Researcher: The target is QueD, a 6-carboxytetrahydropterin synthase from Candidatus Marsarchaeota.

Its sequence, possibly a single domain: MSLRFKKGTILWSVGISAGFSAAHYIPGHPKCGRLHGHNYKVELHVEFNKLNEMGFVLDFGDLKSALNEILKRLDHTLLNESVSKDYQPPSAEKIAAYLYYEVKKSTDLRNFNIKVRVYETPTSWAEYFEI

The starting minibinder: NEEEYDDEPGEEGVQNPNKVLAVSRRQIEKLLRGELKYEIAKELYEQLKEFIKHVRNERKRRRLERYAELLKIYIDSGGDPSEVIKEIQ

Co-folded model of the target and the binder:
């Protein structure tokens, strides 16, 4: 296992969600490969193992604003065009990875452990994070 | 799967003509501005032809059919937005 838990390790997670609507196609997928749309929900989770002396680490409003700035680039688009080439075809898994790196690149979160979860339906999601 | 959902527009997270309609309209707008890549236009055209078969609402289907026609004109011209502009005006 690449992870080993130490006894007594405490982790906090804070998170926000935002959404966008878009369409995609996944060539070669047997069931869901044809062009269709989703109302995507995106959750951004930030993990840390120590509280700051100030009593909170991150402003939820700032997190949500940062995520929304990134998501508006995808909203009402064809994801086969709007998601960068390295993340094609734009499955939920690849969208999650794309958004992870966009968040790390364009926000104050580059030094935090984060997870990005992308819901294609209310009950189906893919999540990307790094250890 | 898609046959199971074709009778109802707005089914959650599966087939939804409104989202594809909105996205397709924006792709036509990009086409008219010279911003739609030829390869994307070709793929979208083939995808729309298939999607249209499952659209039950006649008015929405005709709108999508019109978008597909404009894409075909663009494709057949080798990616020339002016040929589509002539068709519209």
């Amino acid at each position: 296992m690449s992870l080993r838990f130490k006894k007594g390790t405490i982790l906090w997670s804070v998170g926000i969600s935002a959404g966008f609507s878009a369409a995609h196609y996944i060539p070669g997928h047997p069931k869901c490969g044809r062009l269709h749309g989703h109302n995507y929900k995106v959750e951004l989770h930030v993990e840390f193992n120590k509280l700051n002396e100030m009593g909170f680490v991150l402003d939820f409003g700032d997190l949500k604003s940062a995520l929304n700035e990134i998501l508006k680039r995808l909203d009402h688009t064809l994801l086969n065009e709007s998601v960068s080439k390295d993340y094609q075809p734009p499955s939920a898994e690849k969208i999650a990875a794309y958004l992870y790196y966009e968040v790390k690149k364009s926000t104050d979160l580059r030094n935090f452990n984060i997870k990005v979860r992308v819901y294609e339906t209310p009950t189906s999601w893919a999540e990307y994070f790094e250890i | 799967n898609e046959e199971e959902y074709d009778d109802e527009p707005g089914e959650e997270g599966v087939q939804n003509p409104n989202k594809v309609l909105a996205v397709s309209r924006r792709q036509i707008e990009k086409l008219l501005r010279g911003e739609l890549k030829y390869e994307i236009a070709k793929e979208l055209y083939e995808q729309l032809k298939e999607f249209i078969k499952h659209v039950r609402n006649e008015r929405k289907r005709r709108r999508l059919e019109r978008y597909a026609e404009l894409l075909k004109i663009y494709i057949d011209s080798g990616g020339d937005p002016s040929e589509v502009i002539k068709e519209i005006q």

Where is the site?

Modeller: It spans target strand residues Ser21 to Ala23 and His36 to Asn39, loop residues including Tyr25, Leu35 and His76 to Leu78, and helical Asn80 and Glu81. All structures and outcomes here are computed, not measured. Each binder mutant is compared with the incumbent, the best design so far, and replaces it only by ranking higher.

Researcher: What do E2W, E50Q and F51V do?

Modeller: In binder helix 2, Glu50 forms a salt bridge with target Arg34 and Phe51 grazes target Leu35; loop Glu2 has no steady contact. The mutant ranks lower. Gln50 keeps the packing but loses the salt bridge, which may contribute.

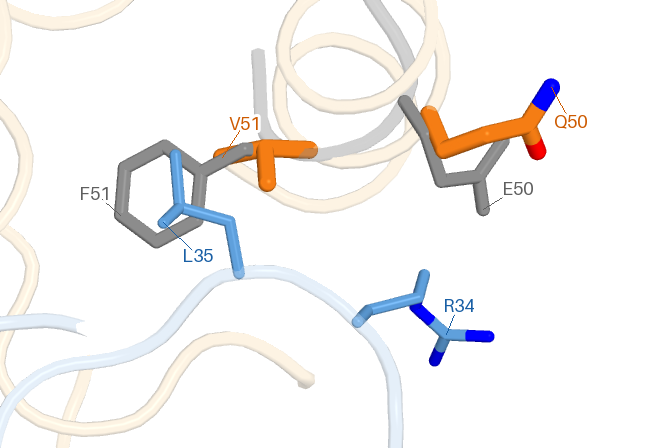
E50Q and F51V near target Arg34 and Leu35, with old side chains gray, new ones orange and target residues blue. Throughout, dashed lines are the polar contacts of just the one model drawn; the text goes by what most predictions agree on, which may be fewer bonds.

Researcher: And E2Q, V14M and Q47V?

Modeller: Only Gln47, in binder helix 2, has steady contacts, packing against target Tyr25 and Leu35 and hydrogen-bonding to the latter's backbone. This ranks far lower, with no reliable pose. Valine's side chain cannot make that bond, a possible cause.

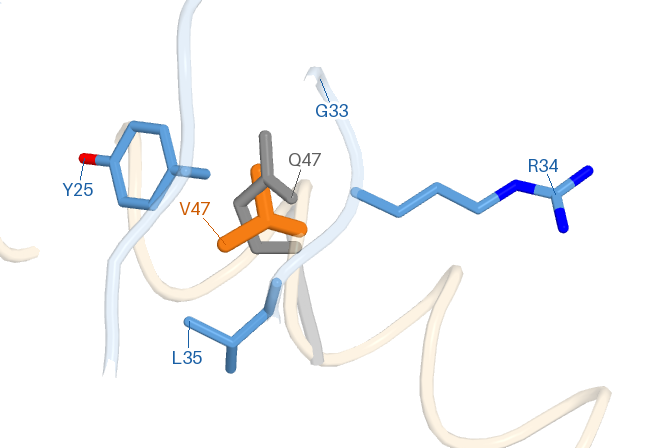
Q47V near target Tyr25 and Leu35.

Researcher: What about V14S, K19R and L44A?

Modeller: Lys19, in binder helix 1, lies against target Gly37 and His38; binder Leu44 brushes target Leu35. The result is a far poorer predicted binder, too uncertainly placed to explain.

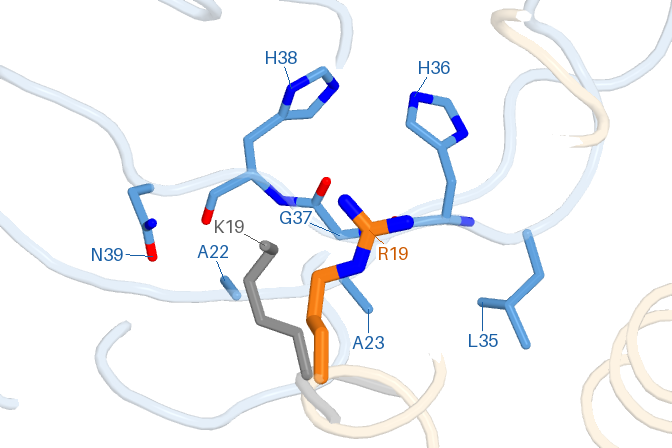
K19R overlaid on the incumbent's pose, near target Gly37 and His38.

Researcher: Suppose V14S comes with K19Y and R26L?

Modeller: Besides Lys19, this replaces binder Arg26, which rests on target His76 from helix 1. It ranks far lower, leaving no dependable contacts to interpret.

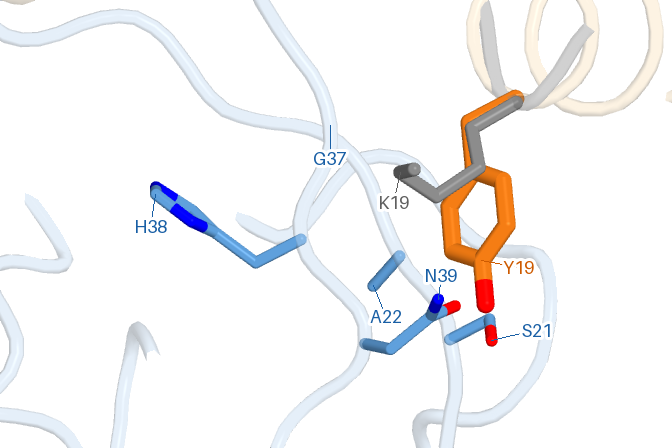
K19Y overlaid on the incumbent's pose, near target Gly37 and His38.

Researcher: How about K19H, V23Y and Q47W?

Modeller: Binder Val23, in helix 1, nestles among target Ala22, Ala23, His76, Thr77 and Leu78. The mutant ranks far lower and finds no convincing pose. Tyrosine might crowd that pocket, though its effect is not isolated.

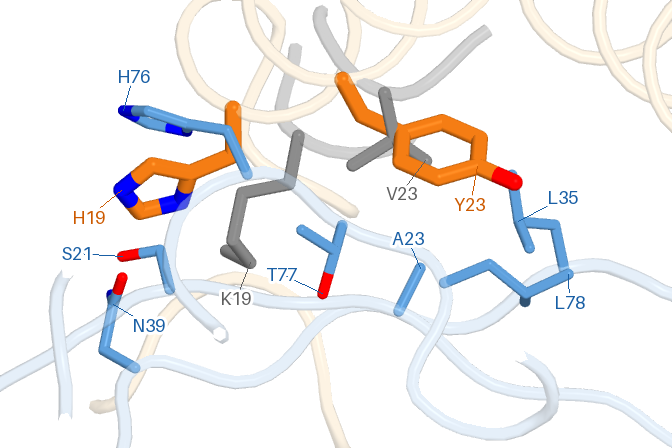
V23Y and K19H near target Ser21, Ala23 and His76.

Researcher: And G13F, V23I and Q47L?

Modeller: Binder Gly13, a loop residue without steady contacts, changes alongside those pocket and backbone-bonding positions. This is a much poorer predicted binder. Phe13 gains contacts around target Gly37, but Ile23 keeps only target His76 and Thr77, and Leu47 loses the backbone bond. Those losses plausibly outweigh the gains.

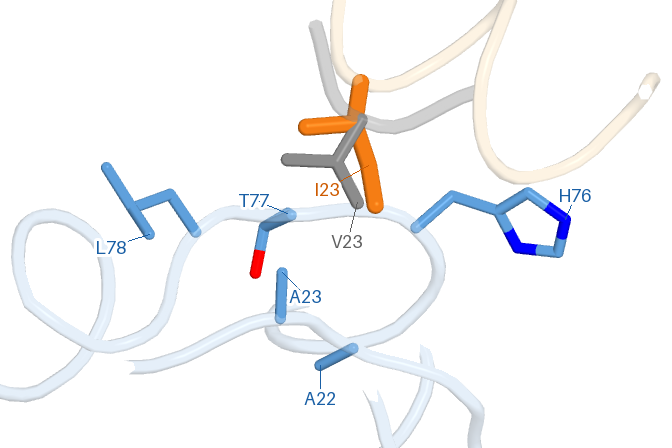
V23I near target Ala22, Ala23 and His76 to Leu78.

Researcher: What of A22P, E43D and Q47L?

Modeller: Binder Ala22 skims target His76, while Glu43, in helix 2, hydrogen-bonds to target Tyr25. The mutant ranks far lower, with no trustworthy pose. Proline may disrupt helix 1.

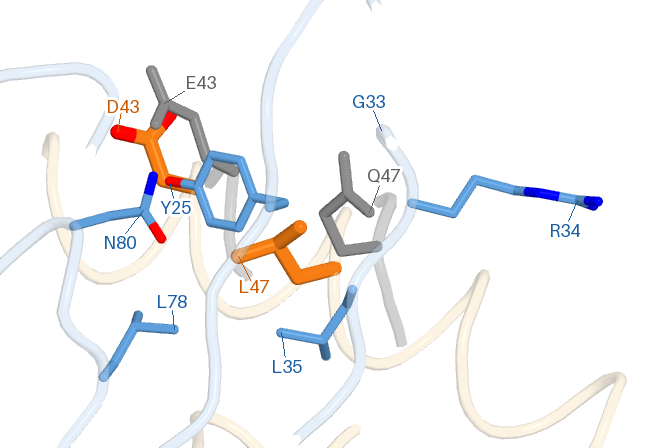
Q47L and E43D overlaid on the incumbent's pose, near target Tyr25 and Leu35.

Researcher: And R26I, E43N and Q47I?

Modeller: The original residues meet target His76, Tyr25 and Leu35. A far poorer predicted binder results. Its placement is uncertain, so lost hydrogen bonding is only a guess.

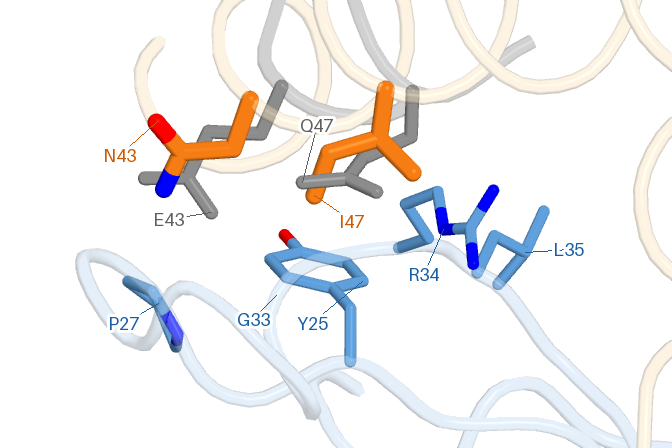
Q47I and E43N near target Tyr25 and Leu35.

Researcher: What do Q15R, K19I and V20I do?

Modeller: Binder Lys19 meets target Gly37 and His38, its neighbour Val20 meets target Leu35 and His36, and loop Gln15 has no steady partner. The mutant ranks higher and becomes the incumbent. In a shifted pose, Ile19 adds target Ser21 and Ala22, Ile20 keeps valine's partners, and Arg15 stays free. Broader nonpolar packing on the strands may explain the gain, though no substitution is isolated.

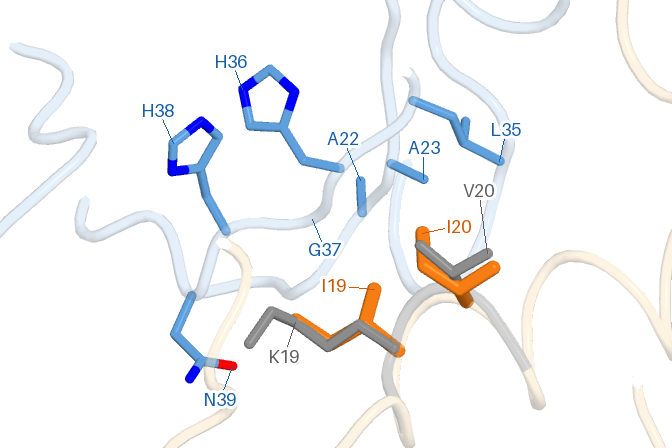
K19I and V20I near target Ala22 and Leu35 to His38.

Researcher: How about D7H, F51G and H54W?

Modeller: Binder loop residue Asp7 grazes target His36 and Gly37; in helix 2, Phe51 brushes target Leu35 and His54 hydrogen-bonds to target Arg34. This ranks far lower. Trp54 packs without that bond, both light contacts vanish, and glycine may loosen the helix.

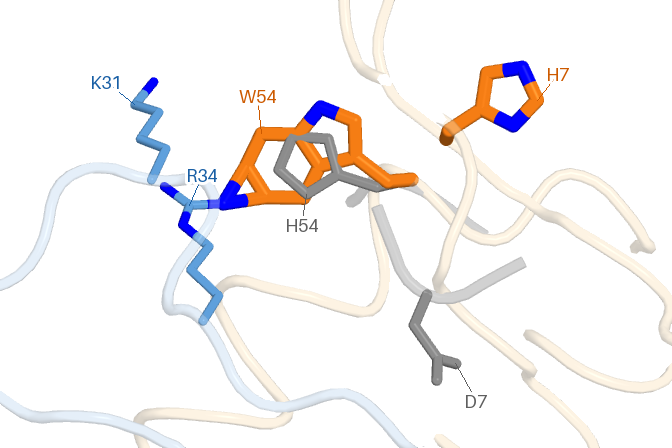
D7H and H54W near target Lys31 and Arg34, with the incumbent overlaid on the new pose.

Researcher: And I20W, K30H and L44W?

Modeller: Binder Ile20 and, faintly, Leu44 touch target Leu35; Lys30, in helix 1, forms a salt bridge with target Glu81. The mutant is a much poorer predicted binder, without a credible pose. Two tryptophans may overcrowd target Leu35.

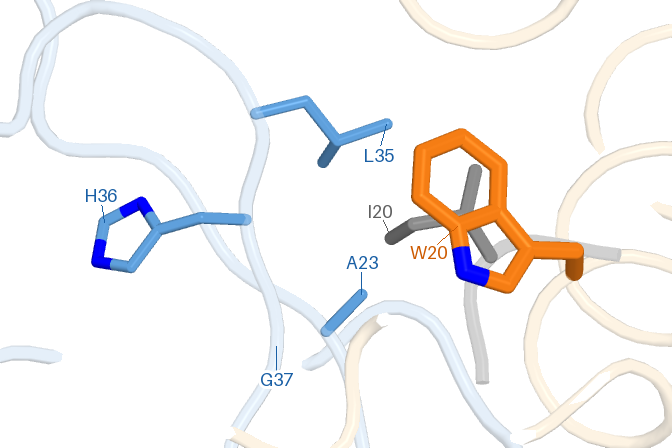
I20W near target Leu35 and His36.

Researcher: What about Y5T, D7H and E43F?

Modeller: Binder loop residues Tyr5 and Asp7 skim the target strand, and Glu43 lies against target Tyr25. It ranks far lower. The pose shifts and those loop contacts fade while Phe43 keeps its partner, which hardly explains so large a drop.

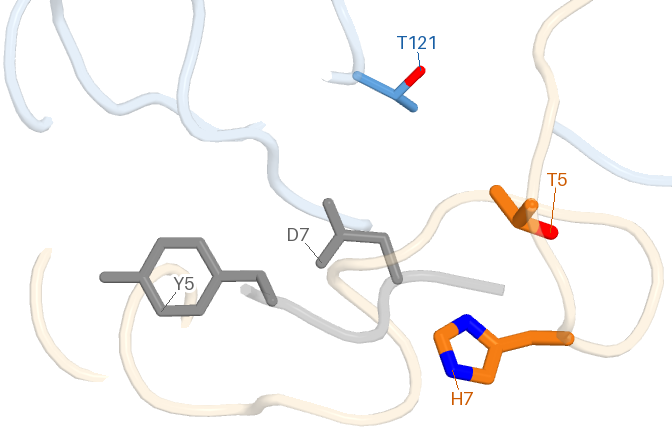
D7H and Y5T with target Thr121, the incumbent overlaid on the new pose.

Researcher: Suppose E43F comes with R26H and E50Q?

Modeller: Binder Arg26 now bonds to target Asp75's backbone and rests on target His76, while Glu50 pairs with target Arg34. The mutant ranks far lower. His26 makes only glancing contact and Gln50 none that lasts, so lost polar interactions may be responsible.

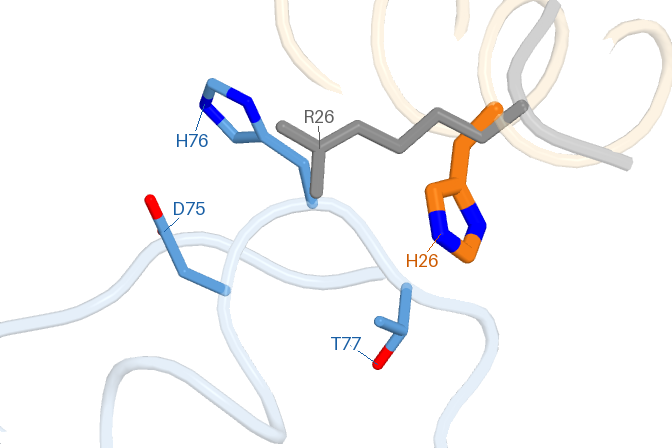
R26H near target Asp75, His76 and Thr77.

Researcher: And I19R, R26M and H54Y?

Modeller: Binder Ile19 covers the target strands; Arg26 and His54 hydrogen-bond to target Asp75 and Arg34. This makes a far poorer predicted binder. Arg19 bonds to target Ser21 and Asn39, apparently too little to offset reduced strand packing and the loss of both earlier bonds.

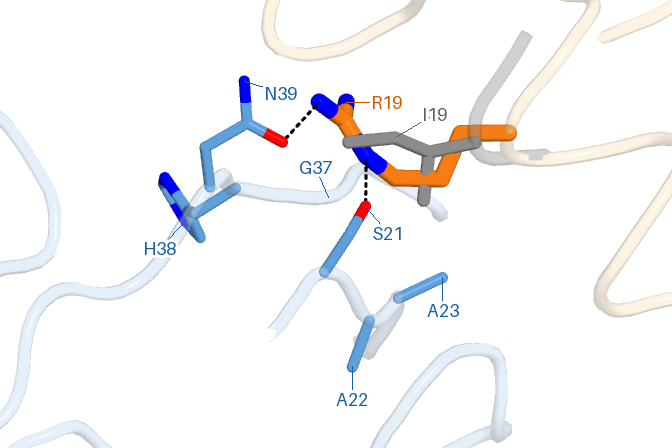
I19R near target Ser21, Ala22 and Asn39.

Researcher: What of I19Y, I20F and K30H?

Modeller: Both binder isoleucines lie along the target strands, and Lys30 pairs with target Glu81. The combination ranks far lower. Tyr19 loses target Ala22 and His38, Phe20 keeps its partners, and His30 trades the salt bridge for a hydrogen bond. The bulky rings may displace the binder.

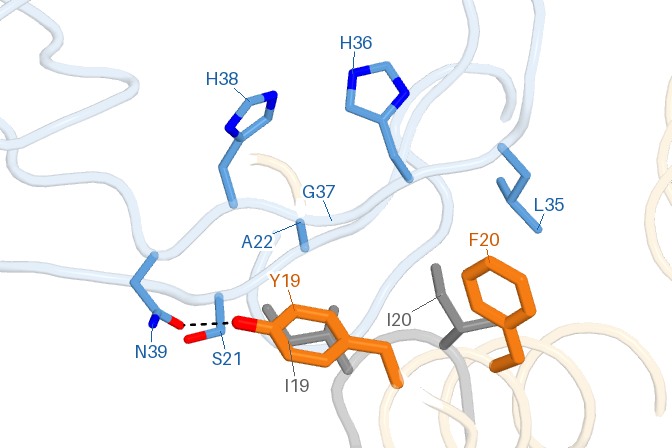
I19Y and I20F near target Ser21, Leu35 and His36.

Researcher: How about I19L, Q27R and L48F?

Modeller: Besides strand-facing Ile19, this changes binder Gln27 in helix 1, hydrogen-bonded to target Glu81, and Leu48 in helix 2, grazing target Leu35. It ranks far lower. Leu19 exchanges target His38 for His76, while Arg27 gains a salt bridge and Phe48 firmer packing. These contacts do not explain the drop.

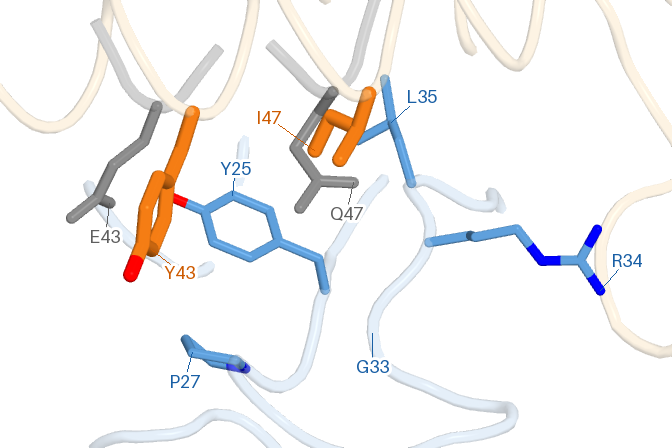
Q47I and E43Y near target Tyr25 and Leu35.

Researcher: Taking I40T, E43Y and Q47I, which come just before that I19L mutant, what happens?

Modeller: In binder helix 2, Ile40 brushes target Leu78, Asn80 and Glu81, Glu43 meets target Tyr25, and Gln47 bonds to the backbone of target Gly33 and Leu35. This is a far poorer predicted binder with no reliable pose, perhaps for lack of those backbone bonds. Neither it nor the I19L mutant is carried forward.

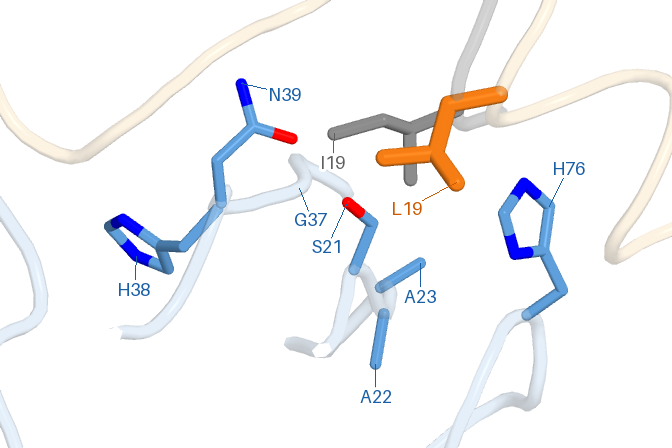
I19L near target Ala22, His38 and His76.

Researcher: And R26N, Q27V and I40N?

Modeller: Binder Arg26 meets target Asp75 and His76, Gln27 bonds to target Glu81, and Ile40 lightly touches that region. Ranking higher, this becomes the incumbent. Asn26 bonds to target His76's backbone, Val27 meets target Leu78, and Asn40 bonds to target Glu81 and Asn80's backbone. Binder Leu36 and Lys37 also reach target Glu81, suggesting a better polar fit overall.

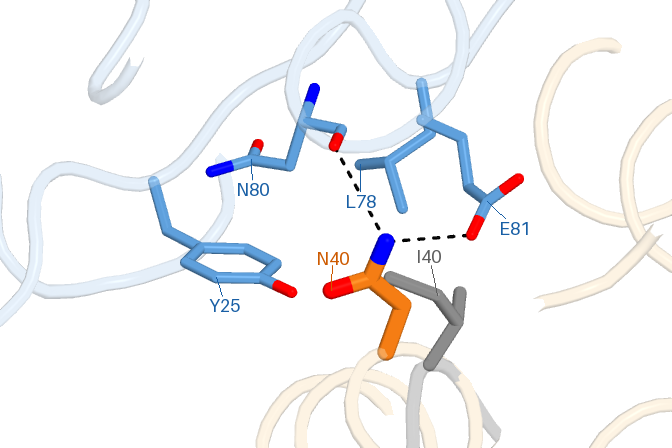
I40N near target Asn80 and Glu81.

Researcher: What about E2D, E46P and Q47K?

Modeller: Binder Glu2 and helix 2's Glu46 lack steady contacts; Gln47 packs against target Tyr25, Arg34 and Leu35 and bonds to that loop's backbone. The mutant is a better predicted binder and is kept. Lys47 retains target Tyr25 and the bond to target Gly33, while binder Glu43 regains its hydrogen bond. Lysine may suit because it is long, flexible and donates hydrogen bonds, though the credit cannot be separated.

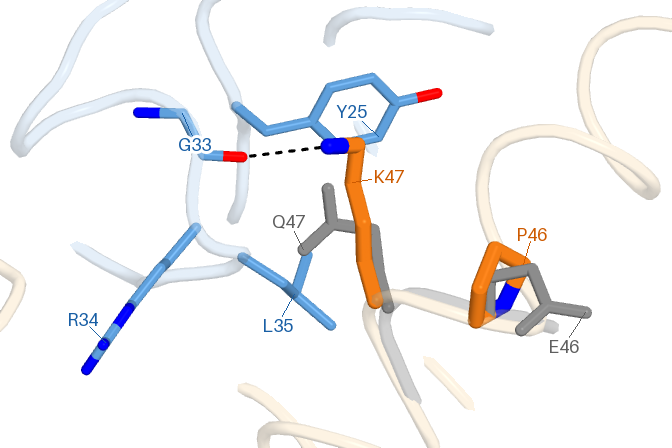
Q47K and E46P near target Tyr25 and Gly33.

Researcher: Which design is best overall?

Modeller: The one carrying E2D, Q15R, K19I, V20I, R26N, Q27V, I40N, E46P and Q47K, which ranks far higher than the start: NDEEYDDEPGEEGVRNPNIILAVSRNVIEKLLRGELKYENAKELYPKLKEFIKHVRNERKRRRLERYAELLKIYIDSGGDPSEVIKEIQ

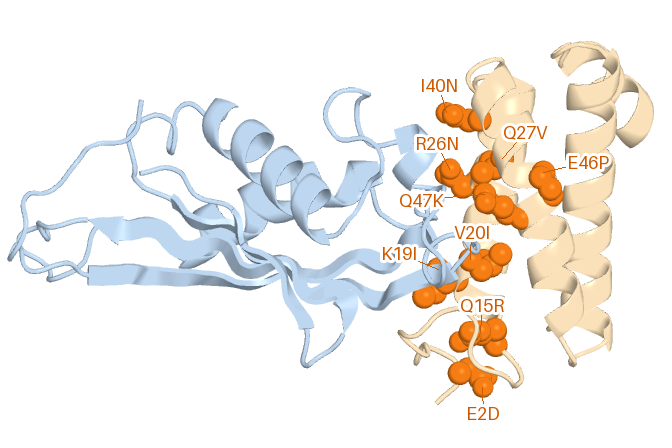
The final complex, with target pale blue, binder pale orange and side chains differing from the start as orange spheres.

Researcher: What does this target want from a binder?

Modeller: The predictions favor branched nonpolar residues on helix 1: Ile19 and Ile20 along the target strands, and Val23 between target Ala22, Ala23 and the His76 loop. Binder Leu44 and Leu48 cover target Leu35. Around this core they favor polar partners: Lys30 and Asn40 for target Glu81, Glu43 for target Tyr25, and a flexible hydrogen-bond donor at binder position 47. Because substitutions come in groups, individual preferences remain inferences, but the predictions argue against aromatic rings at binder positions 19, 20, 23 and 43, and nonpolar side chains at 47.